# A nanobody against a HepT-like ribonuclease domain protein

## The starting interface

The starting design was a 116-residue nanobody (VHH) that lay across a mostly helical face of the HepT-like ribonuclease domain-containing protein from Dermacoccus barathri. All structures and binding effects described here were predicted by computation, not measured in experiments.

Target sequence: MSPTGRTPAENVEEARYHVQFVVTYLDEPATQVATNAIAMRLSAALEAISALPVEMRDRVCMGEWMEMWGMRKRIAHGYALTDGRLLRTTAERDVPTLLTRLAAELT

Starting nanobody: EVKLVESGGGLVQPGGSLRLSCAASGSISSFLLVGWYRQTPGKQRDLVADIVGKRYINYGDSVKGRFTISRDNTKNTVYLQMNSLKPEDTAVYYCYGNSNKRDSYWGQGTQVTVSS

Backbone model:
Amino acid sequence: MSPTGRTPAENVEEARYHVQFVVTYLDEPATQVATNAIAMRLSAALEAISALPVEMRDRVCMGEWMEMWGMRKRIAHGYALTDGRLLRTTAERDVPTLLTRLAAELT
Amino acid sequence: EVKLVESGGGLVQPGGSLRLSCAASGSISSFLLVGWYRQTPGKQRDLVADIVGKRYINYGDSVKGRFTISRDNTKNTVYLQMNSLKPEDTAVYYCYGNSNKRDSYWGQGTQVTVSS
Repeated sequence: MSPTGRTPAENVEEARYHVQFVVTYLDEPATQVATNAIAMRLSAALEAISALPVEMRDRVCMGEWMEMWGMRKRIAHGYALTDGRLLRTTAERDVPTLLTRLAAELT
Repeated sequence: EVKLVESGGGLVQPGGSLRLSCAASGSISSFLLVGWYRQTPGKQRDLVADIVGKRYINYGDSVKGRFTISRDNTKNTVYLQMNSLKPEDTAVYYCYGNSNKRDSYWGQGTQVTVSS
């Protein structure tokens, strides 16, 4: 049982739910409001992913978990919000694939 | 509700091509993920290709460069163009979609067989 009391499948679905909004925001103009929403959604998704069994987490993150977790810590400390361009570039690179892999874990 | 119906499967020789179609009964533009999985007997479904959001595309490693996914929102249809087919591509191909309301939809599947 994960620290949140959720099953692995529930944590995957929670992460997928938040990540799907990131994709929506990436399809919109790059405003500060959209960028802040991306940061909030990514932070919530990465928390849910952090509760997954290690093998599943690494599969979903394609071996880049430590890098993604570092991003979540920077968001929590405000670093990513002060550099919205880096946040959006990172999200555009990683999030579409992350969403696909999260959805695949639920099949 | 939304239904997904695949077509275009069949028997083809190695090196050949097929084009799969997935027709949706509802608006396909409402999906945040739409695409194709395939399954061989005794294995889990594997991603072939999908379209994420409006413009992001993922391919499975084994099909990159040979398969192309596209969609036509006016026809509510997703296409998978499969070129340079190999025996390893033999599988049942499923259309799938996922909406932002946590709903997942799967087609019934269409058989693709690549054999000499």

Residues are numbered sequentially along each chain, not by an antibody scheme. The binder's CDR2 spanned two stretches of the target, V23 to D27 and E92 to T100. CDR1 rested against target Q20 and L99, and CDR3 faced target E13 to Q20, where acidic and basic side chains sat close together. From the binder's framework, L47 and W106 reached target T100 and T107, respectively.

Each step made one or more swaps in the parent sequence, meaning the best design up to that point, and was compared with it.

## CDR2 at target T100 and CDR3 at target E13

The first step was N58D, at a CDR2 asparagine that hydrogen-bonded to target T97 and T100. The variant was predicted to lose much of its affinity and was dropped. No reliable bound arrangement emerged. Aspartate has nearly the same shape as asparagine, so the likely cause was the added charge or the loss of the amide's hydrogen-bond donor.

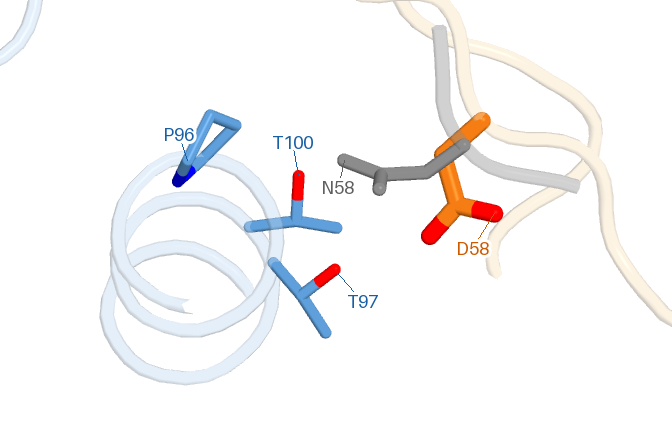
N58D beside target P96, T97 and T100, with the old side chain in gray, the new one in orange and target residues in blue. Each close-up shows one of several predicted models, with close polar atoms joined by dashes; a bond that most other predictions lack is treated as absent in the text.

R102Q replaced a CDR3 arginine that lay against target E13 and Y17, formed salt bridges with E13 and E14, and sat near the like charge of R16. The swap weakened the modelled interaction and was not kept. Glutamine still touched target E13 and hydrogen-bonded to it, but losing the salt bridges probably outweighed any relief from repulsion.

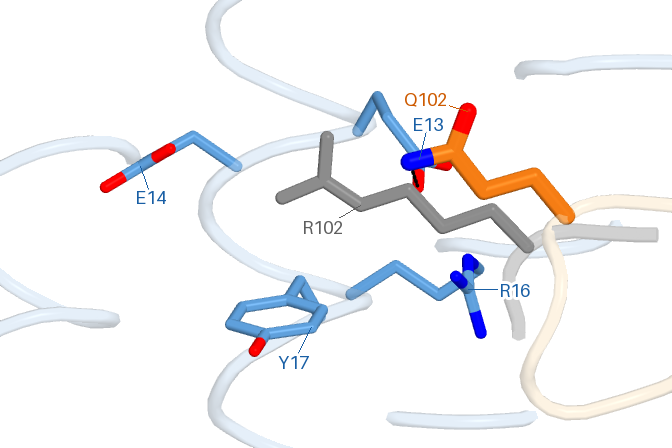
R102Q with target E13, E14, R16 and Y17.

R102Y put an aromatic ring in place of the same salt-bridging arginine. Predicted affinity was greatly diminished versus the parent sequence, so arginine stayed. The variant could not be placed on the target with confidence. Tyrosine gave up the charge just as glutamine had, and its rigid bulk may have been harder to accommodate.

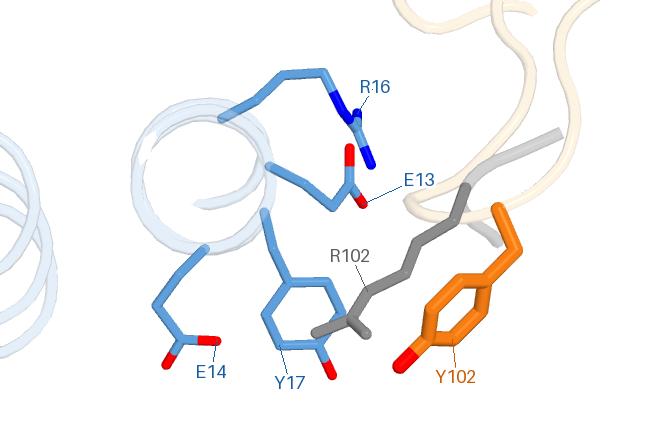
R102Y laid onto the parent's pose, with target E13, E14, R16 and Y17.

In CDR2, D50E lengthened an aspartate that rested against target T100 and hydrogen-bonded to it. Computed affinity was flagged as sharply down, and the swap was discarded. There was no dependable complex to inspect. Since the charge was unchanged, the extra methylene plausibly carried the carboxylate past its partner.

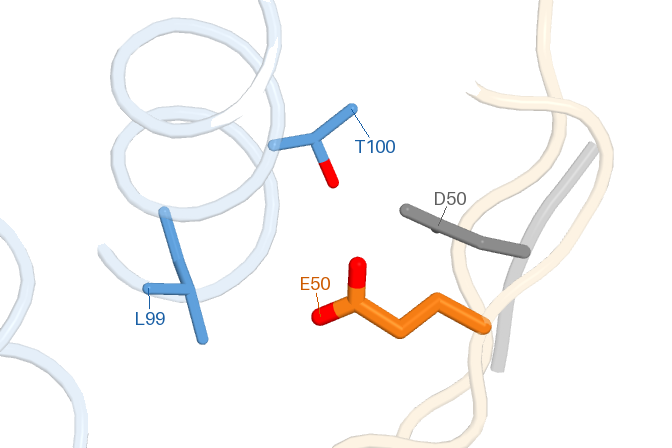
D50E next to target L99 and T100.

D50N kept the size of that aspartate at target T100 but removed its charge. The call from the prediction was that binding went down, and aspartate remained. Asparagine preserved the hydrogen bond to target T100, though not the close fit. Elsewhere, binder N58 lost its bond to target T97, and binder R102 was no longer near target R16. The aspartate may therefore have helped to position its neighbours.

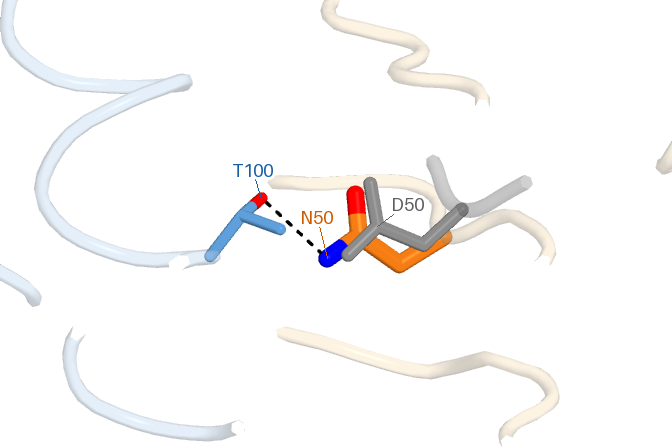
D50N at target T100.

The next step combined D50N, V52D and N100H. Binder D50 had bonded to target T100, binder V52 had nestled among target V23, P96 and L99, and binder N100 had made a backbone hydrogen bond with target Q20. This variant was expected to lose a great deal of affinity and was set aside. It had no convincing binding mode. Burying a charge in the valine's nonpolar site was a plausible cause, but V52D was never tried alone, and D50N had already carried a cost.

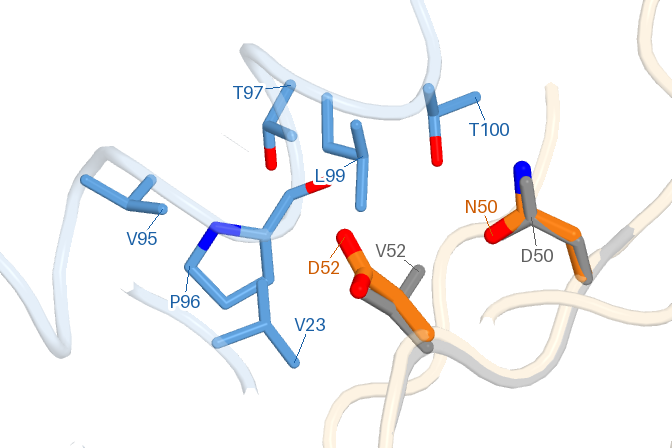
V52D and D50N laid onto the parent's pose, near target V23, P96, L99 and T100.

## The surface around target P96

Y56F removed the hydroxyl from a CDR2 tyrosine whose ring leaned on target L26 and P96. The swap strengthened the predicted interaction and entered the parent sequence. Phenylalanine held both contacts and also lay against target E92. A plain ring probably suited this largely nonpolar spot because it could settle in without a hydroxyl to keep solvated.

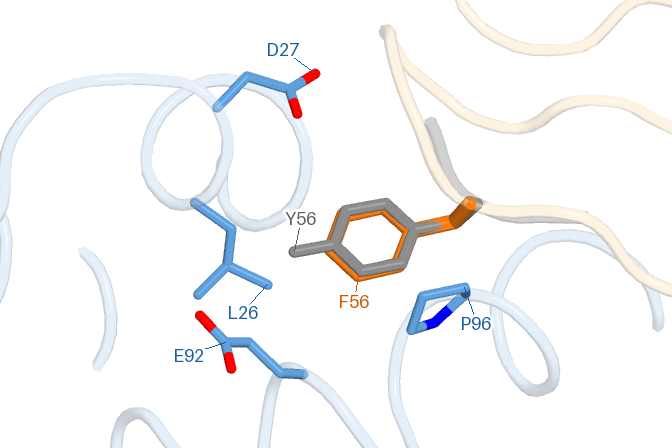
Y56F among target L26, D27, E92 and P96.

L33M, S99M and N100E came together. In CDR1, L33 had touched target L99 and T100. In CDR3, S99 had grazed target R16 and Q20, and N100 had made its backbone bond with target Q20. Modelled affinity was roughly retained, and the parent sequence stood. Binder M33 kept the leucine's contacts and reached target A103, while binder N58 gained packing against target T97. However, binder M99 found no lasting partner, and binder E100 only brushed target R16 and Q20. Small gains and losses may have cancelled.

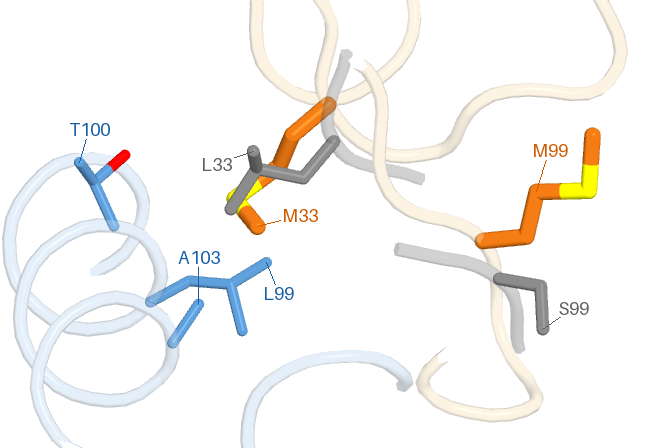
L33M and S99M, with target L99, T100 and A103.

N58H returned to the binder asparagine that bonded to both target T97 and T100. Predicted affinity registered a drop, and the swap was rejected. Histidine kept the bond to target T97 and leaned on P96 but no longer bonded to T100, and binder F56 lost its contact with target E92. Together with N58D, this suggested that a small neutral amide was best suited to bridging the threonines.

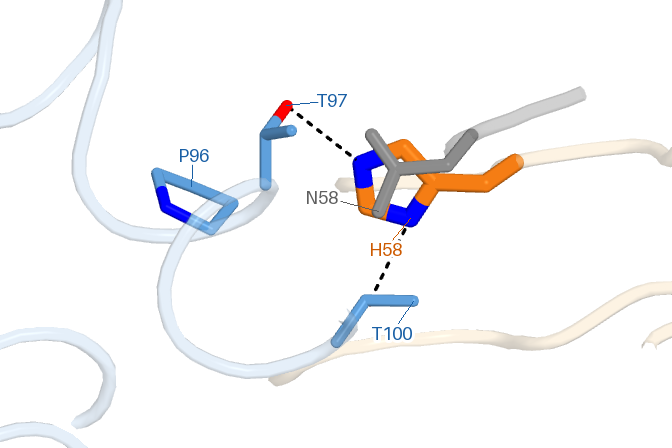
N58H beside target P96, T97 and T100.

R55L replaced a CDR2 arginine that formed salt bridges with target D27 and E92 and hydrogen-bonded to the backbone of target L26. Here the computed call was a steep fall in binding, so arginine was retained. The variant yielded no trustworthy pose. Leucine can make none of those polar interactions, which probably left the two acids without a partner.

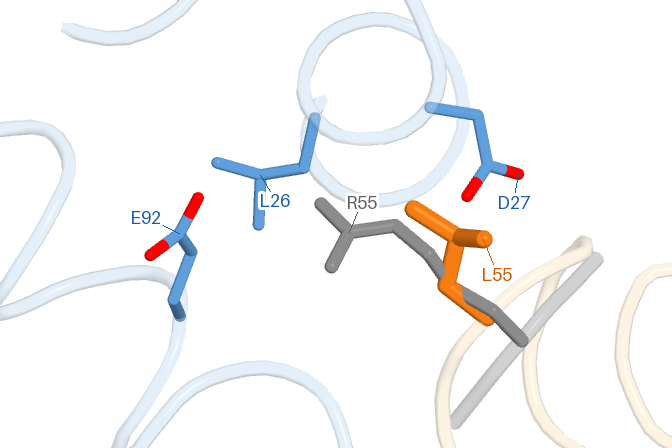
R55L with target L26, D27 and E92.

D50Y, N58Q and R102E then changed two loops at once. Binder D50 had bonded to target T100, and binder N58 to target T97 and T100. Binder R102 had lain along target E13, R16 and Y17, with a salt bridge to E13. The variant was predicted to lose affinity heavily and went no further. Its position on the target was uncertain. Larger side chains at the threonines and a negative charge facing target E13 could each have hurt, and the step did not separate them.

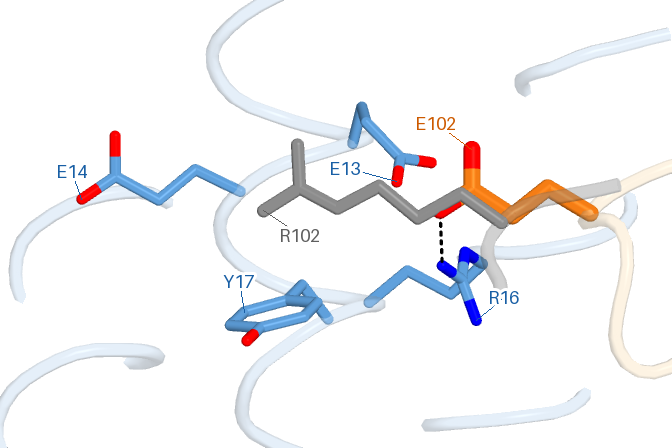
R102E near target E13, E14, R16 and Y17.

Another step joined D50N, V52W and R102N. Binder D50 and R102 had the contacts just described, and binder V52 sat against target V23 and P96. The combination greatly weakened the modelled interaction and was not adopted. No clear bound structure resulted. Tryptophan may have overfilled the valine's site, although the other swaps removed charges that had seemed useful earlier.

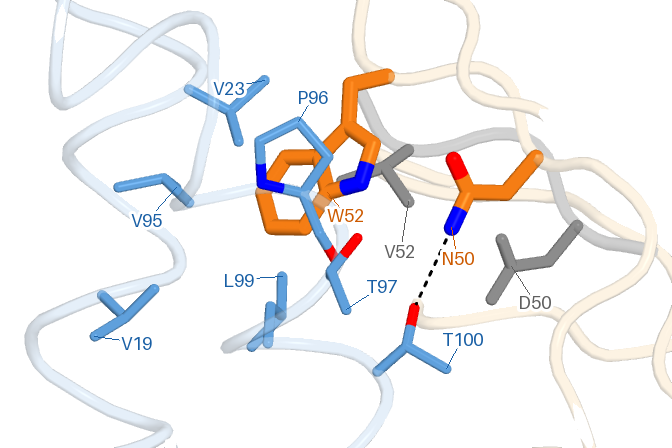
V52W and D50N amid target V19, V23, P96, L99 and T100.

## CDR1 and CDR3 along target R16 to V23

L32V shortened a CDR1 leucine that rested on target Q20. Predicted affinity improved over the parent sequence, and the swap was carried forward alongside Y56F. Valine touched target V23 as well as Q20. Its compact, branched side chain may have let the loop fit more closely against the helix.

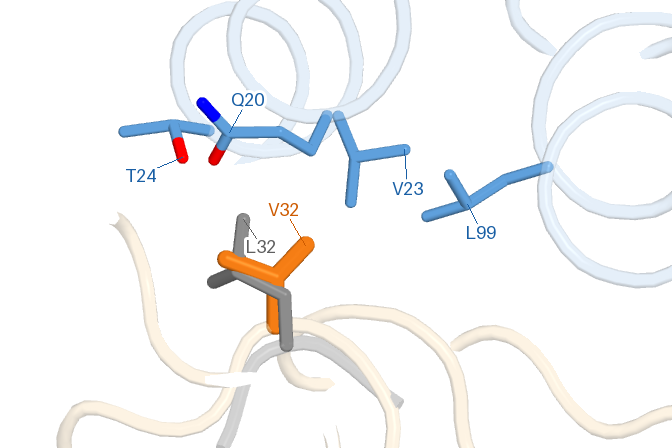
L32V with target Q20, V23, T24 and L99.

N98L, R102Q and S104D all fell in CDR3. Binder N98 had only skimmed target R16 and A103, binder R102 had paired with target E13 and E14 while touching Y17, and binder S104 had no regular partner. Computed affinity was flagged as up, and all three swaps joined the parent sequence.

The new side chains converged on target R16. Binder L98 lay against it, D104 formed a salt bridge with it, and Q102 made backbone and side-chain hydrogen bonds to it while touching both it and target Y17. Binder K101 lost a backbone bond to target R16. Exchanging a nearby positive charge for a negative one plausibly made that arginine a better partner. No swap could be credited individually, but the earlier result for R102Q alone suggested that its value depended on its neighbours.

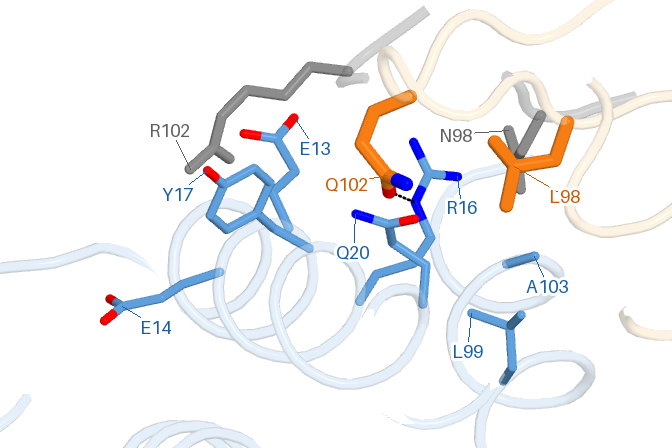
R102Q and N98L, with target E13, E14, R16, Y17 and Q20.

## The loop margins and target D27

S30N altered a CDR1 serine that made no consistent contact with the target. Predicted binding was essentially flat, and serine stayed. Asparagine found no partner either, presumably because the position lay outside the interface.

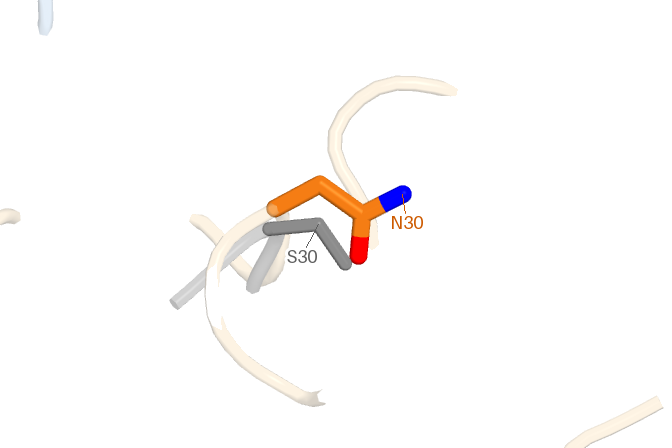
S30N, with no target residue close enough to be drawn.

G53S added a side chain to a CDR2 glycine that lightly touched target V23 and D27. The variant was predicted to lose affinity and was not taken forward. Serine nevertheless pressed against target V23 and hydrogen-bonded to its backbone and to target D27, so the contacts did not explain the result. The loop may have needed glycine's small size or backbone freedom.

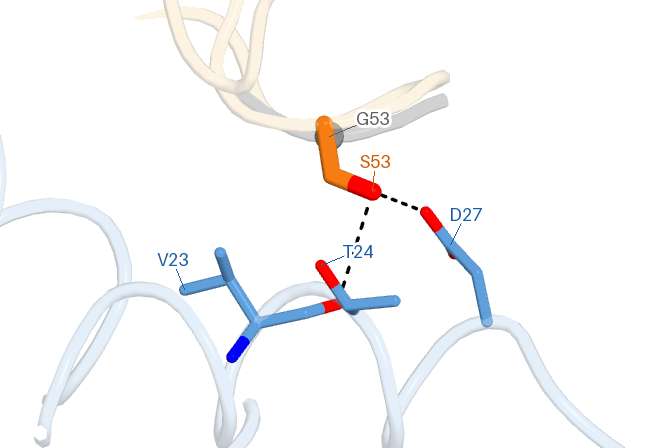
G53S beside target V23, T24 and D27.

K101S removed a CDR3 lysine that by then had no persistent contact with the target. The swap left the modelled interaction about where it was, and the parent sequence did not change. Serine also stayed clear of the target, suggesting that this positive charge contributed little.

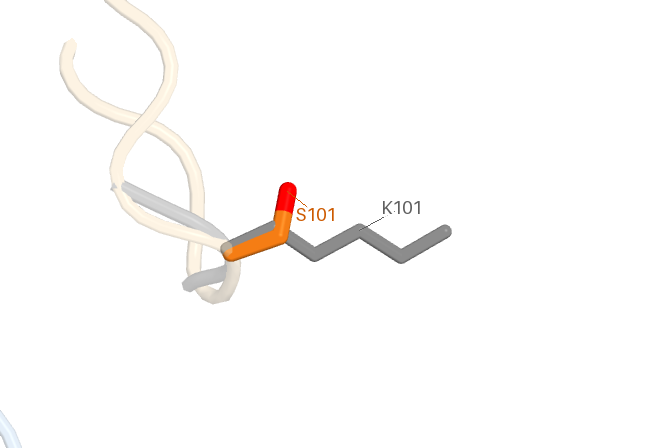
K101S, with no target residue near enough to show.

D103R reversed the charge of another CDR3 residue without a stable partner on the target. Expected affinity was about the same as that of the parent sequence, which kept its aspartate. Arginine made no lasting contact, so the side chain probably pointed toward solvent, even though both adjacent residues engaged target R16.

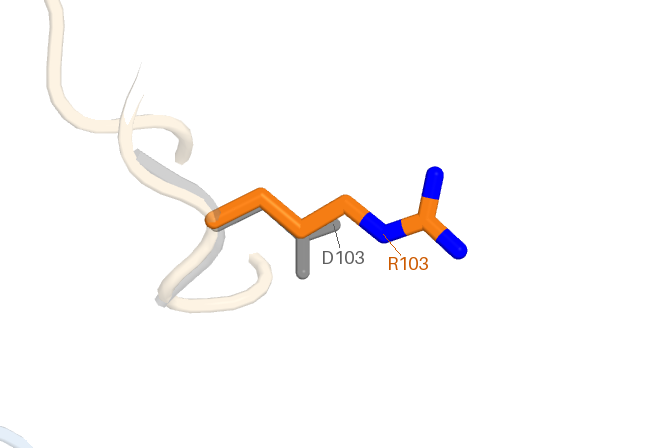
D103R, with no target residue within drawing range.

L33M, R55Y and L98I placed one swap in each CDR. Binder L33 had touched target L99 and T100, binder R55 had held target D27, E92 and the L26 backbone, and binder L98 had rested on target R16. Predicted affinity registered a large drop, and the swaps were discarded. No credible complex was obtained. Losing the arginine was the likeliest cause, given R55L and the earlier tolerance of a combination containing L33M, but an effect of L98I could not be excluded.

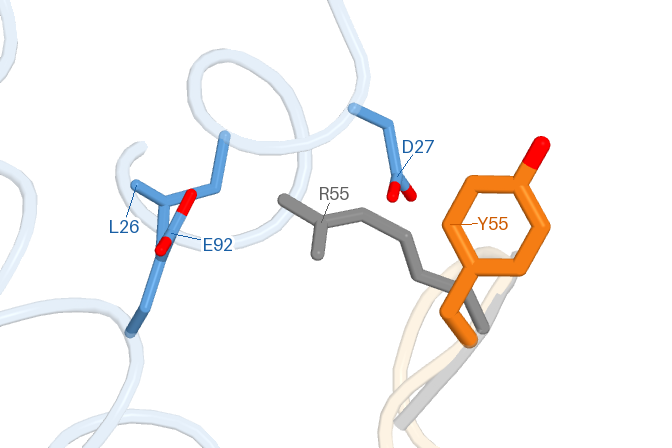
R55Y laid onto the parent's pose, with target L26, D27 and E92.

## The whole interface

The best design overall carried L32V, Y56F, N98L, R102Q and S104D. It was predicted to bind far better than the starting nanobody, and its interface was modelled with confidence.

Final nanobody: EVKLVESGGGLVQPGGSLRLSCAASGSISSFVLVGWYRQTPGKQRDLVADIVGKRFINYGDSVKGRFTISRDNTKNTVYLQMNSLKPEDTAVYYCYGLSNKQDDYWGQGTQVTVSS

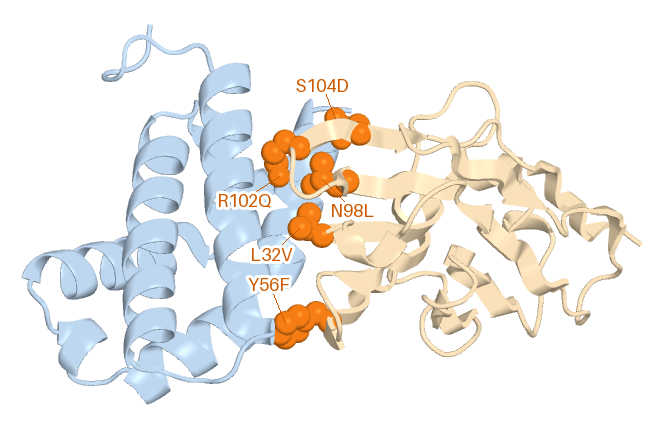
The whole final complex, with the target in pale blue, the binder in pale orange and the side chains that differ from the start as orange spheres.

The predictions favored a binder anchored through CDR2. They preferred arginine at binder position 55 to span target D27 and E92, asparagine at 58 to bridge target T97 and T100, and aspartate at 50 to meet target T100. Between these polar contacts, binder V52 and F56 covered the nonpolar patch of target V23, L26 and P96, and glycine was preferred to serine at binder position 53.

In CDR1, the favored residues were a compact valine at 32 against target Q20 and a nonpolar side chain at 33 against target L99 and T100. CDR3 did best with L98, Q102 and D104 gathered as a set around target R16. Binder positions 30, 101 and 103 tolerated the swaps tried but offered no predicted gain.

The predictions argued against replacing binder R55, changing the size or charge of binder D50 or N58, and removing binder R102 without accompanying changes in CDR3. Charge or bulk at binder position 52 also looked unfavorable, although that evidence came only from combined swaps.